# Design review: a minibinder against an Oscillospiraceae pathogenicity locus protein

The target is a pathogenicity locus protein from Oscillospiraceae, possibly a single domain of it. The binder has 85 residues.

Target sequence: MPALTKAQRAMMSKNKDDLKLTALPGIGPRIGKYLNDVGFYRVGDLKGENAEDLYARNNVIRGFEDDPCFLYVFRMAIYFAEHDVQDPELLQWWRWRRPDEGPQGEKHTEE

Starting binder sequence: PSLEEIAEELIKRALEIVEYPKQAVLTRKDKESGIEVTVRLAKFSNGEYLVNVQLSDGRAVVADANSKKEIVEKAKEKLRELLAQ

Backbone model:
Amino acid sequence: MPALTKAQRAMMSKNKDDLKLTALPGIGPRIGKYLNDVGFYRVGDLKGENAEDLYARNNVIRGFEDDPCFLYVFRMAIYFAEHDVQDPELLQWWRWRRPDEGPQGEKHTEE
Amino acid sequence: PSLEEIAEELIKRALEIVEYPKQAVLTRKDKESGIEVTVRLAKFSNGEYLVNVQLSDGRAVVADANSKKEIVEKAKEKLRELLAQ
């Protein structure tokens, strides 16, 4: 059995809400900075938030659509924040892709 | 049409087509300057709007508002200020 990951140990922490966002798997300095830029600094700040809104806000501010994995990570992070106990398999950000997302996904309207 | 007029038209069209949770992205080239104007607009679950008006020369403005009328007015104001520099 593999040892507990950093995120698994953080899940066992009594004060989960005060964890820095970079304590979550898939959130490194780059994604962490994006979340800081839109007002989120600690895990507790994500409670009640909407992953689609976070992703869209980031993309509009930057002026282009970021890698969809940002959306998957945001969904996972909100799940982590909103649950006292997490399924370890749901701490894998790639599991948060929906079936209609990916290479054949979103249409863009152009003139 | 001026760059401001092009941006206004694109924002209004983006407001007509935006589908939550997706963004509307529209681009038009100004024939006189050769500058492309790209509007990226999102509507959020709380009814808030956010828009980026990007010019191909690297200049951009971002505006947010709580209504269709306000987002058009704020974006135009910011773009007018940018173009006056």

The site centres on a target helix running from E52 to R62, with charged D53 and R57 beside nonpolar A56 and V60, and a loop at G63 to E65 just beyond. The starting binder lays its sheet against this helix. Its F44 and L50 cover the helix face, E48 pairs with target R57, N52 hydrogen bonds to the backbone of target V60, and R40 reaches the loop.

All structures here are predicted, and every outcome is computed from them rather than measured.

## The sheet over the target helix

The first design carries A42L, and the modelled interaction gets weaker. Alanine only grazes target A56 and V60, whereas leucine rests against both. However, the pose shifts, taking binder P21 off target E52 and binder Q23 and F44 off target A56. The added bulk probably props the two surfaces apart.

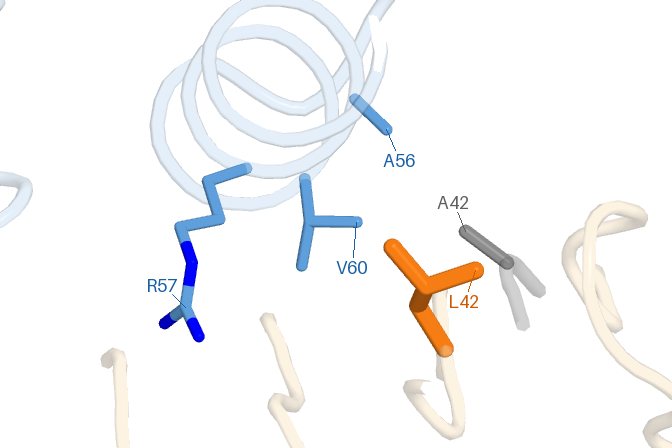
A42L beside target A56, R57 and V60, with the old side chain in gray, the new one in orange and target residues in blue. Here and below, any dashes link polar atoms that lie close in one sampled model; the description keeps to bonds found in a majority of the models.

With R40S, the modelled interaction becomes far weaker than at the start. Arginine stretches across target V60, G63 and F64, while the serine variant cannot be placed reliably on the target. A side chain long enough to cover the end of the helix seems to matter here.

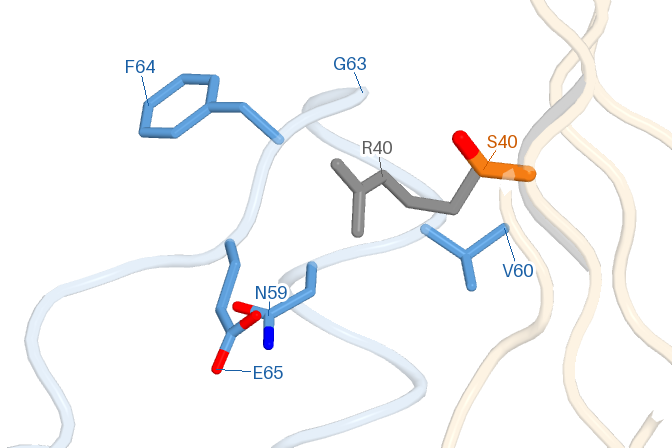
R40S laid onto the earlier pose, near target V60, G63 and F64.

L41A also weakens the modelled interaction. Both residues make only glancing contact with target V60, and binder Q23 gains a hydrogen bond to the backbone of target A56, so the contacts do not explain the decline.

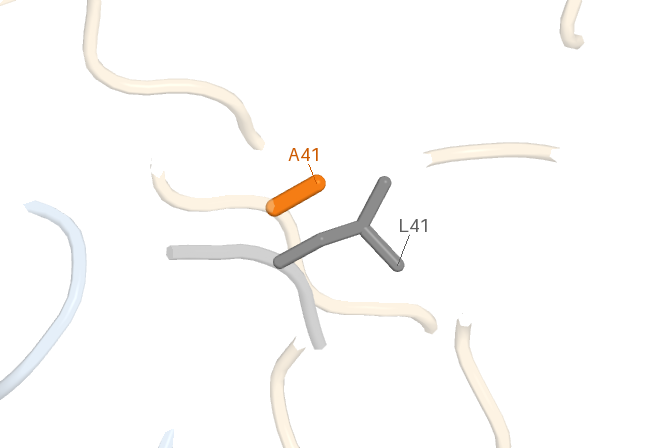
L41A, with no target residue close enough to be drawn.

F44L strengthens the modelled interaction and becomes the running best. Phenylalanine touches target D53, A56 and R57; leucine keeps D53 and R57. Binder Q23 trades its packing against target A56 and V60 for a hydrogen bond to the A56 backbone, and binder Y20 loses its bond to target D53. The smaller hydrophobic side chain may simply fit the helix more comfortably.

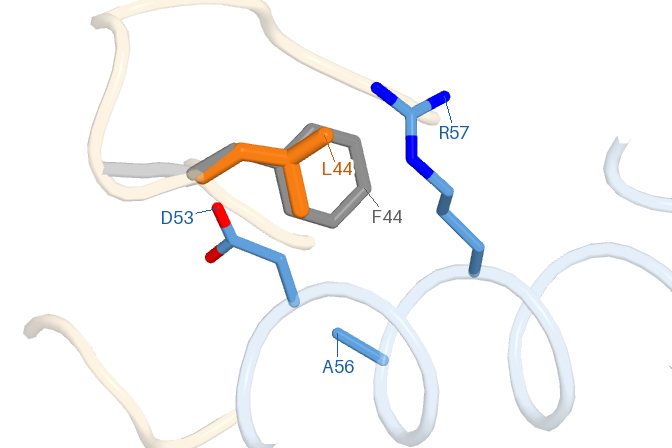
F44L against target D53, A56 and R57.

## The first strand and the end of the target helix

Adding Y20H/L26W/D30S/R40M makes the modelled interaction stronger, and all four mutations are carried forward. H20 hydrogen bonds to target D53, where tyrosine bonded to target N50. W26 lies against H108 and E110 in the target's C-terminal tail, which leucine did not steadily reach. M40 retains arginine's contacts and adds target N59, while position 30 has no steady contact either way.

Binder Q23 also rearranges, returning to packing against target A56, hydrogen bonding to target N59 and pairing its backbone with that of target E106. Engaging the tail is a plausible source of the gain, but no single mutation can be credited.

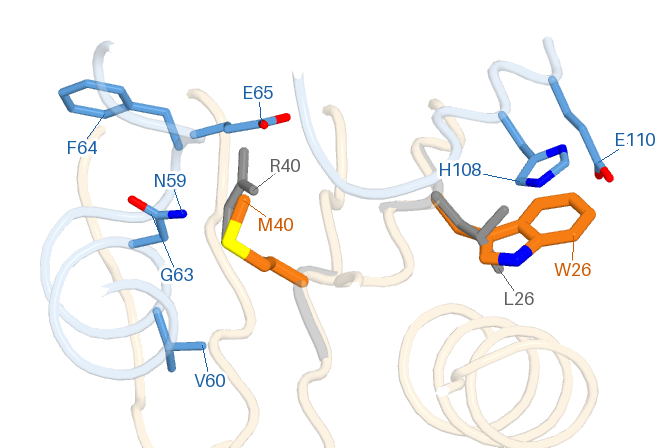
R40M and L26W, with the old binder laid onto the new pose, near target N59, V60, F64, H108 and E110.

M40Q leaves the modelled interaction weaker than in this new running best. Glutamine still touches target G63 and F64 and hydrogen bonds to the backbone of target N59 and F64, but it gives up methionine's packing against N59 and V60. Binder Q23 loses its contacts with target A56 and N59 as well. The new polar bonds apparently do not repay the lost nonpolar cover.

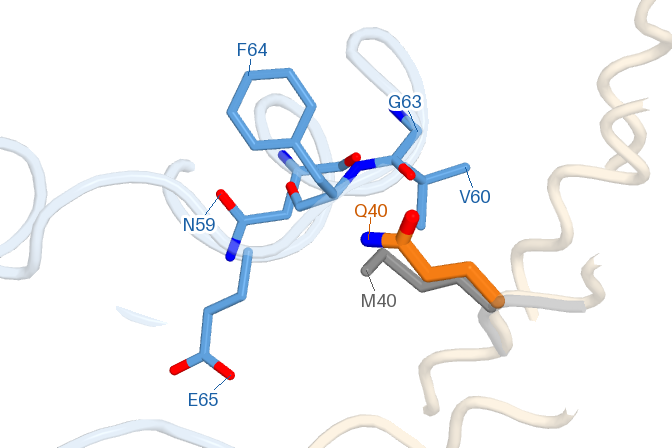
M40Q among target N59, V60, G63, F64 and E65.

The modelled interaction weakens sharply with N52L. Asparagine both touches target V60 and hydrogen bonds to its backbone, whereas leucine touches only target G63. Binder V62 gains contact with target V60, but binder M40 leaves target G63 and binder Q23 loses its pairing with target E106. Backbone carbonyls at a helix end often lack partners, and the asparagine amide probably satisfies one in a way leucine cannot.

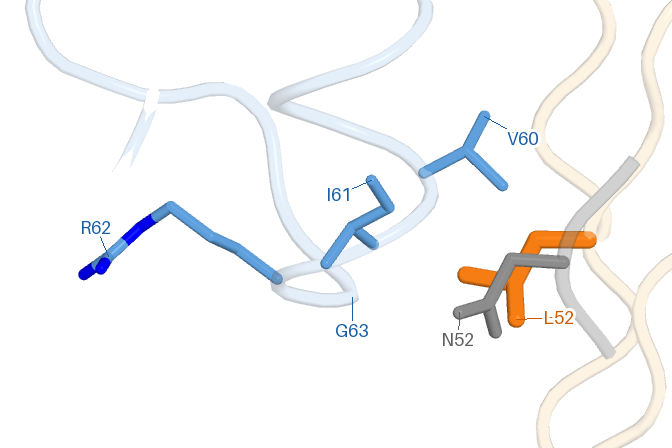
N52L beside target V60, I61, R62 and G63.

K29A leaves the modelled interaction about the same and is not kept. Lysine only brushes target E110 and E111, and alanine makes no steady contact. Merely placing a positive charge near these glutamates seems to contribute little.

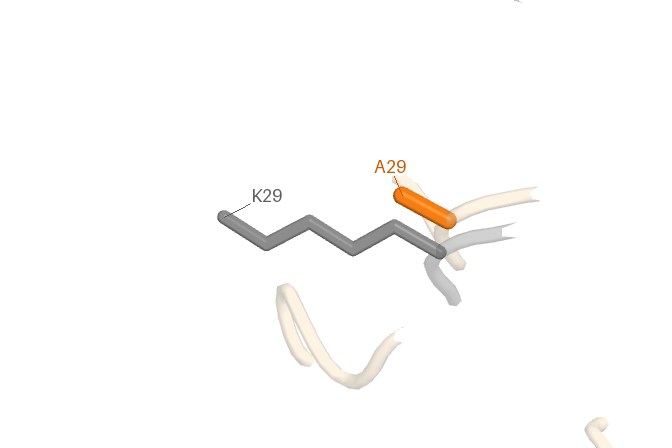
K29A, with no target residue near enough to appear.

The design with Q23H/A24Y/W26Q/T27L has a weaker modelled interaction. H23 touches target E52 and A56 but lacks glutamine's bonds to target N59 and E106. Y24 reaches target E65 and G105, where alanine only grazed target E106. Q26 replaces tryptophan's packing with a backbone bond to target H108, and L27 rests against H108 without threonine's backbone pairing to target H108 and E110.

Binder V25 also loses its pairing with target E106, and binder H20 and P21 lose their contacts with the helix. The pattern suggests disturbed alignment between the first strand and the tail, although the mutations cannot be judged separately.

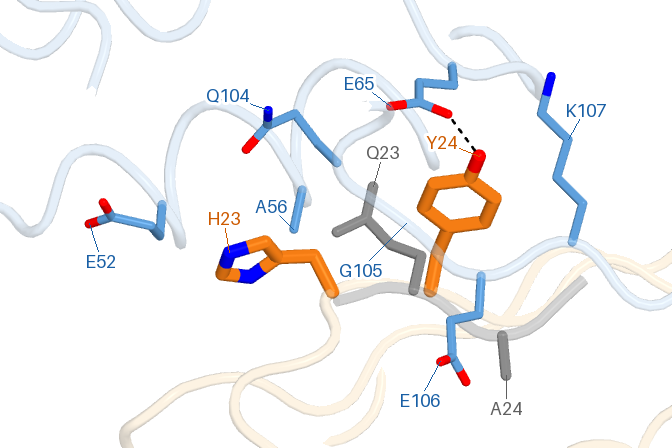
Q23H and A24Y near target E52, A56, E65 and Q104 to K107.

## The rim around target R57 and I61

E48R makes no appreciable difference to the modelled interaction, so the running best stays. The salt bridge to target R57 disappears, and arginine finds no steady partner. Elsewhere, binder R28 loses its salt bridge to target E110 and binder N52 gains contact with target G63. The charge pair with R57 appears dispensable, perhaps because water competes for it.

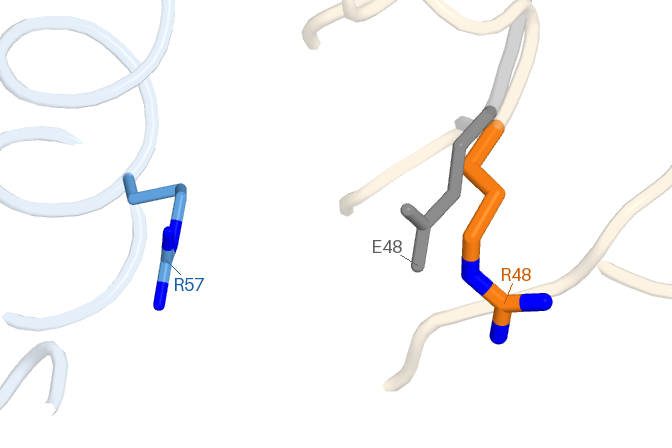
E48R next to target R57.

With V62F, the modelled interaction is again essentially unchanged, and valine is retained. Phenylalanine settles against target V60 and I61, where valine scarcely reached V60. As in the previous design, binder N52 gains target G63 and binder R28 loses its bridge to target E110. The extra hydrophobic contact brings no net benefit.

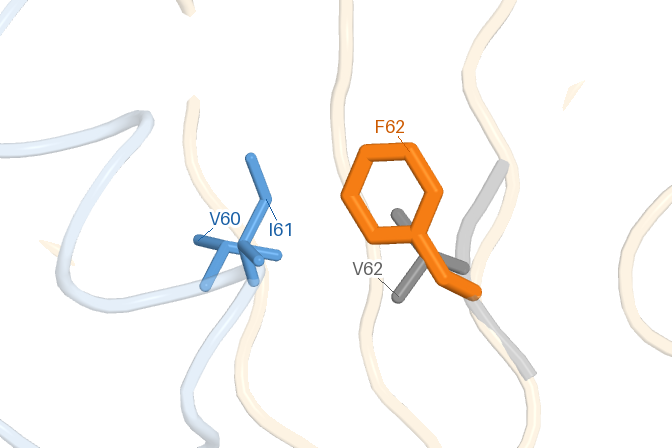
V62F beside target V60 and I61.

## The binder helix, the target tail and the central sheet

E9R gives a stronger modelled interaction and joins the running best. Glutamate at this position on the binder's first helix has no steady target contact, whereas arginine lies against target E110 and forms a salt bridge with it. Binder L10 now touches E110 too, binder W26 extends to target T109, and binder N52 adds target G63. Reversing the charge likely helps draw the acidic end of the tail against the binder.

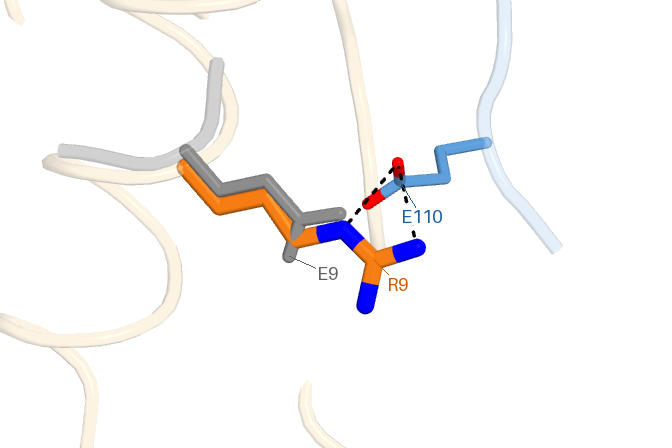
E9R with target E110.

Y20 and other alternatives return in H20Y/Q23M/W26L/M40R, which makes the modelled interaction far weaker. Y20 bonds to target N50 as well as D53. M23 touches target N59, V60 and E65 but lacks glutamine's hydrogen bond to N59 and its backbone pairing with target Q104 and E106. L26 loses tryptophan's contacts with the tail, and R40 keeps target G63 and F64 but not N59 or V60. The pose shifts, and binder R9 and L10 leave target E110. A loosened hold on the tail is the likely shared cost.

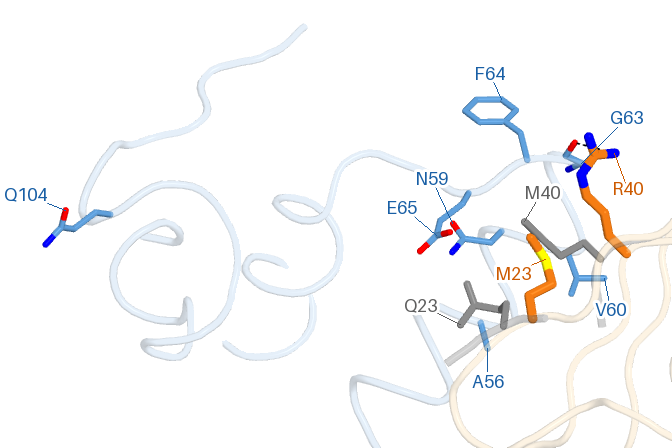
Q23M and M40R near target A56, N59, V60, G63, F64, E65 and Q104.

N52I greatly weakens the modelled interaction. Isoleucine keeps asparagine's contacts with target V60 and G63 but cannot make its hydrogen bond to the V60 backbone. Binder Q54 gains contact with target G63 as binder M40 loses it. Together with N52L, this points to the hydrogen bond as the main contribution of position 52.

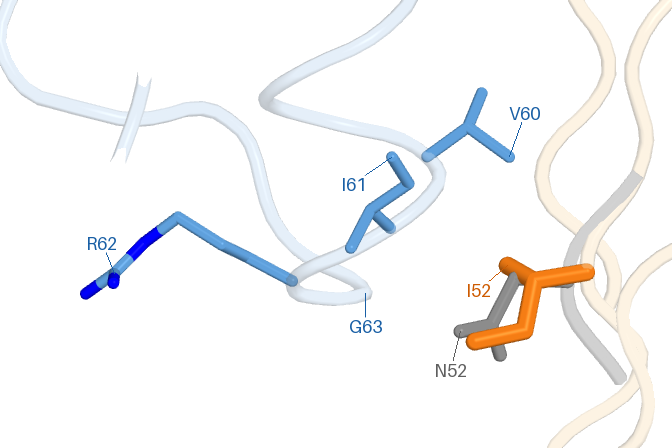
N52I beside target V60, I61, R62 and G63.

The modelled interaction is also much weaker with R9S/H20Y/Q23P/L44F. S9 loses the salt bridge to target E110. P23 touches target V60 but gives up glutamine's bonds to target N59, Q104 and E106; proline has no backbone NH to offer a neighbouring strand. Y20 adds target N50 and F44 adds target A56, yet binder L10, R13 and I17 all lose contacts with the tail. Gains around the target helix seem unable to offset these losses.

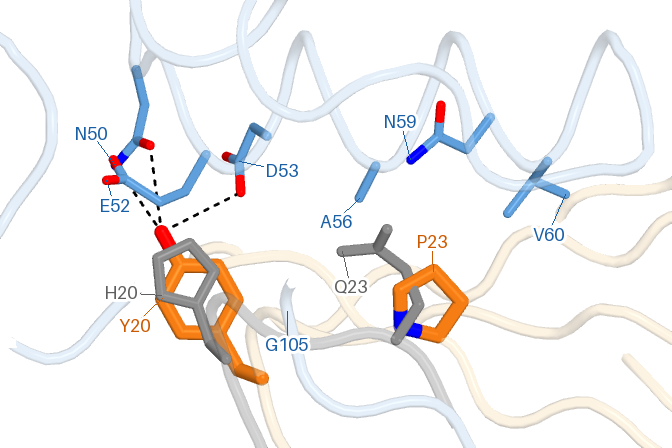
Q23P and H20Y near target N50, D53, A56, N59, V60 and G105.

## Side chains flanking the target helix

Under E48D, the modelled interaction holds about level, and the mutation is not kept. The shorter aspartate loses the salt bridge to target R57 and has no other steady contact. This agrees with E48R in suggesting that the bridge adds little.

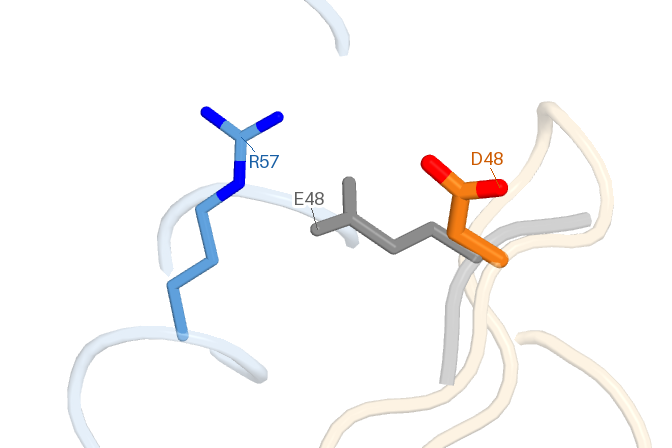
E48D next to target R57.

V62Y likewise leaves the modelled interaction much as it is, and the running best stands. Tyrosine covers target V60 and I61, which valine only skims. Neither aromatic residue helps here, so this patch appears to be peripheral.

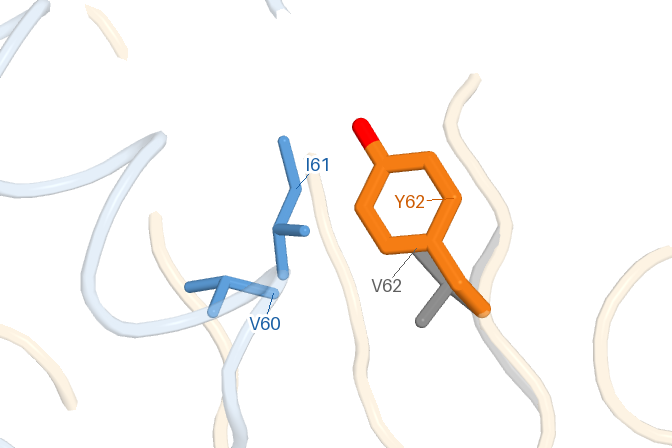
V62Y beside target V60 and I61.

## The surface facing target H108 and E110

L10K/I17N/W26T/T27K produces a far weaker modelled interaction. In the running best, binder L10 touches target E110, binder I17 touches target H108, binder W26 spans target H108 to E110, and binder T27 pairs with the tail's backbone. None of the replacements makes a steady contact. The pose shifts, and binder R9 and R13 lose their salt bridges to target E110. These polar mutations probably remove the surface on which the tail rests, and they may also disturb the binder's fold.

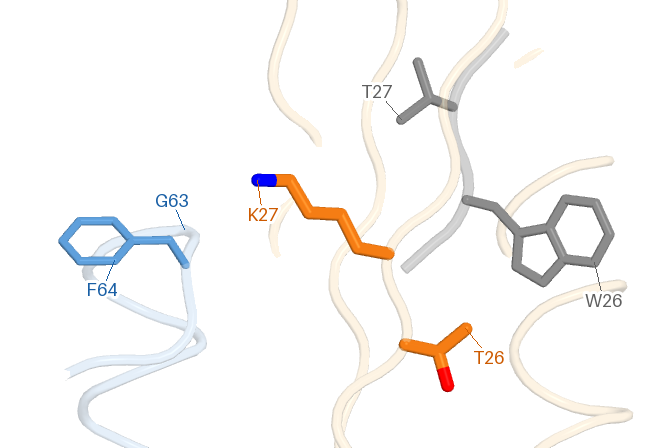
W26T and T27K, with the old binder laid onto the new pose and target G63 and F64 drawn.

L10I weakens the modelled interaction. Leucine sits against target E110, while isoleucine hardly reaches it. Binder R9 loses both its packing and its salt bridge there, and binder K22 leaves target Q104. Since the two side chains are equal in size, shape is the likely cause: isoleucine branches closer to the backbone and may support the tail less well.

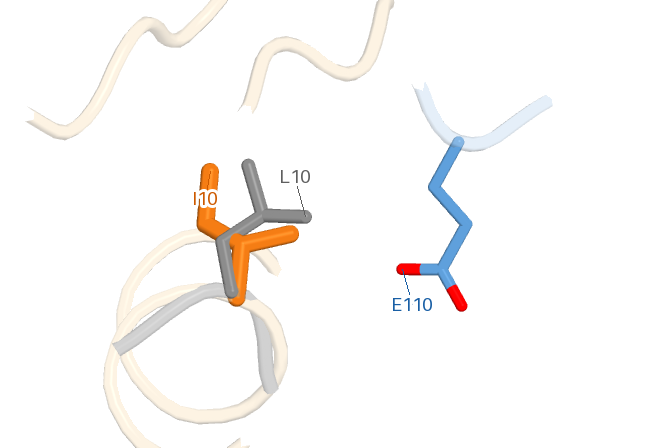
L10I with target E110.

## The interface as a whole

The overall best is the design that introduces E9R, carrying E9R/Y20H/L26W/D30S/R40M/F44L relative to the start. Its modelled interaction is far stronger than that of the starting binder, and its interface is predicted with confidence.

Final binder sequence: PSLEEIAERLIKRALEIVEHPKQAVWTRKSKESGIEVTVMLAKLSNGEYLVNVQLSDGRAVVADANSKKEIVEKAKEKLRELLAQ

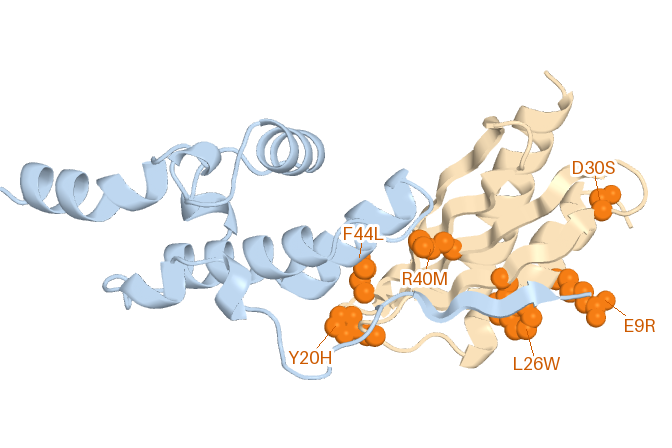
The final complex, with the target in pale blue, the binder in pale orange and side chains that differ from the start as orange spheres.

The predictions favor a binder that holds both the target helix and the C-terminal tail. At the helix, they prefer asparagine at binder position 52 to bond to the backbone of target V60, and methionine at 40 to cover the helix end. Leucine is preferred to phenylalanine at binder position 44, with alanine retained at 42 and leucine at 41.

Along the tail, they favor backbone pairing through binder Q23, V25 and T27, a hydrophobic surface from L10, I17 and W26, and arginine at position 9 facing target E110. Of these binder positions, only 9 and 10 are tested alone, so support for the others comes from combined mutations.

The changes to avoid in the binder are hydrophobic replacements for N52, serine or glutamine at 40, extra bulk at 42, isoleucine at 10, and combinations that disrupt the first strand's pairing or strip its hydrophobic neighbours. Changing the charged side chain at 48, removing K29 or adding an aromatic ring at 62 makes little predicted difference.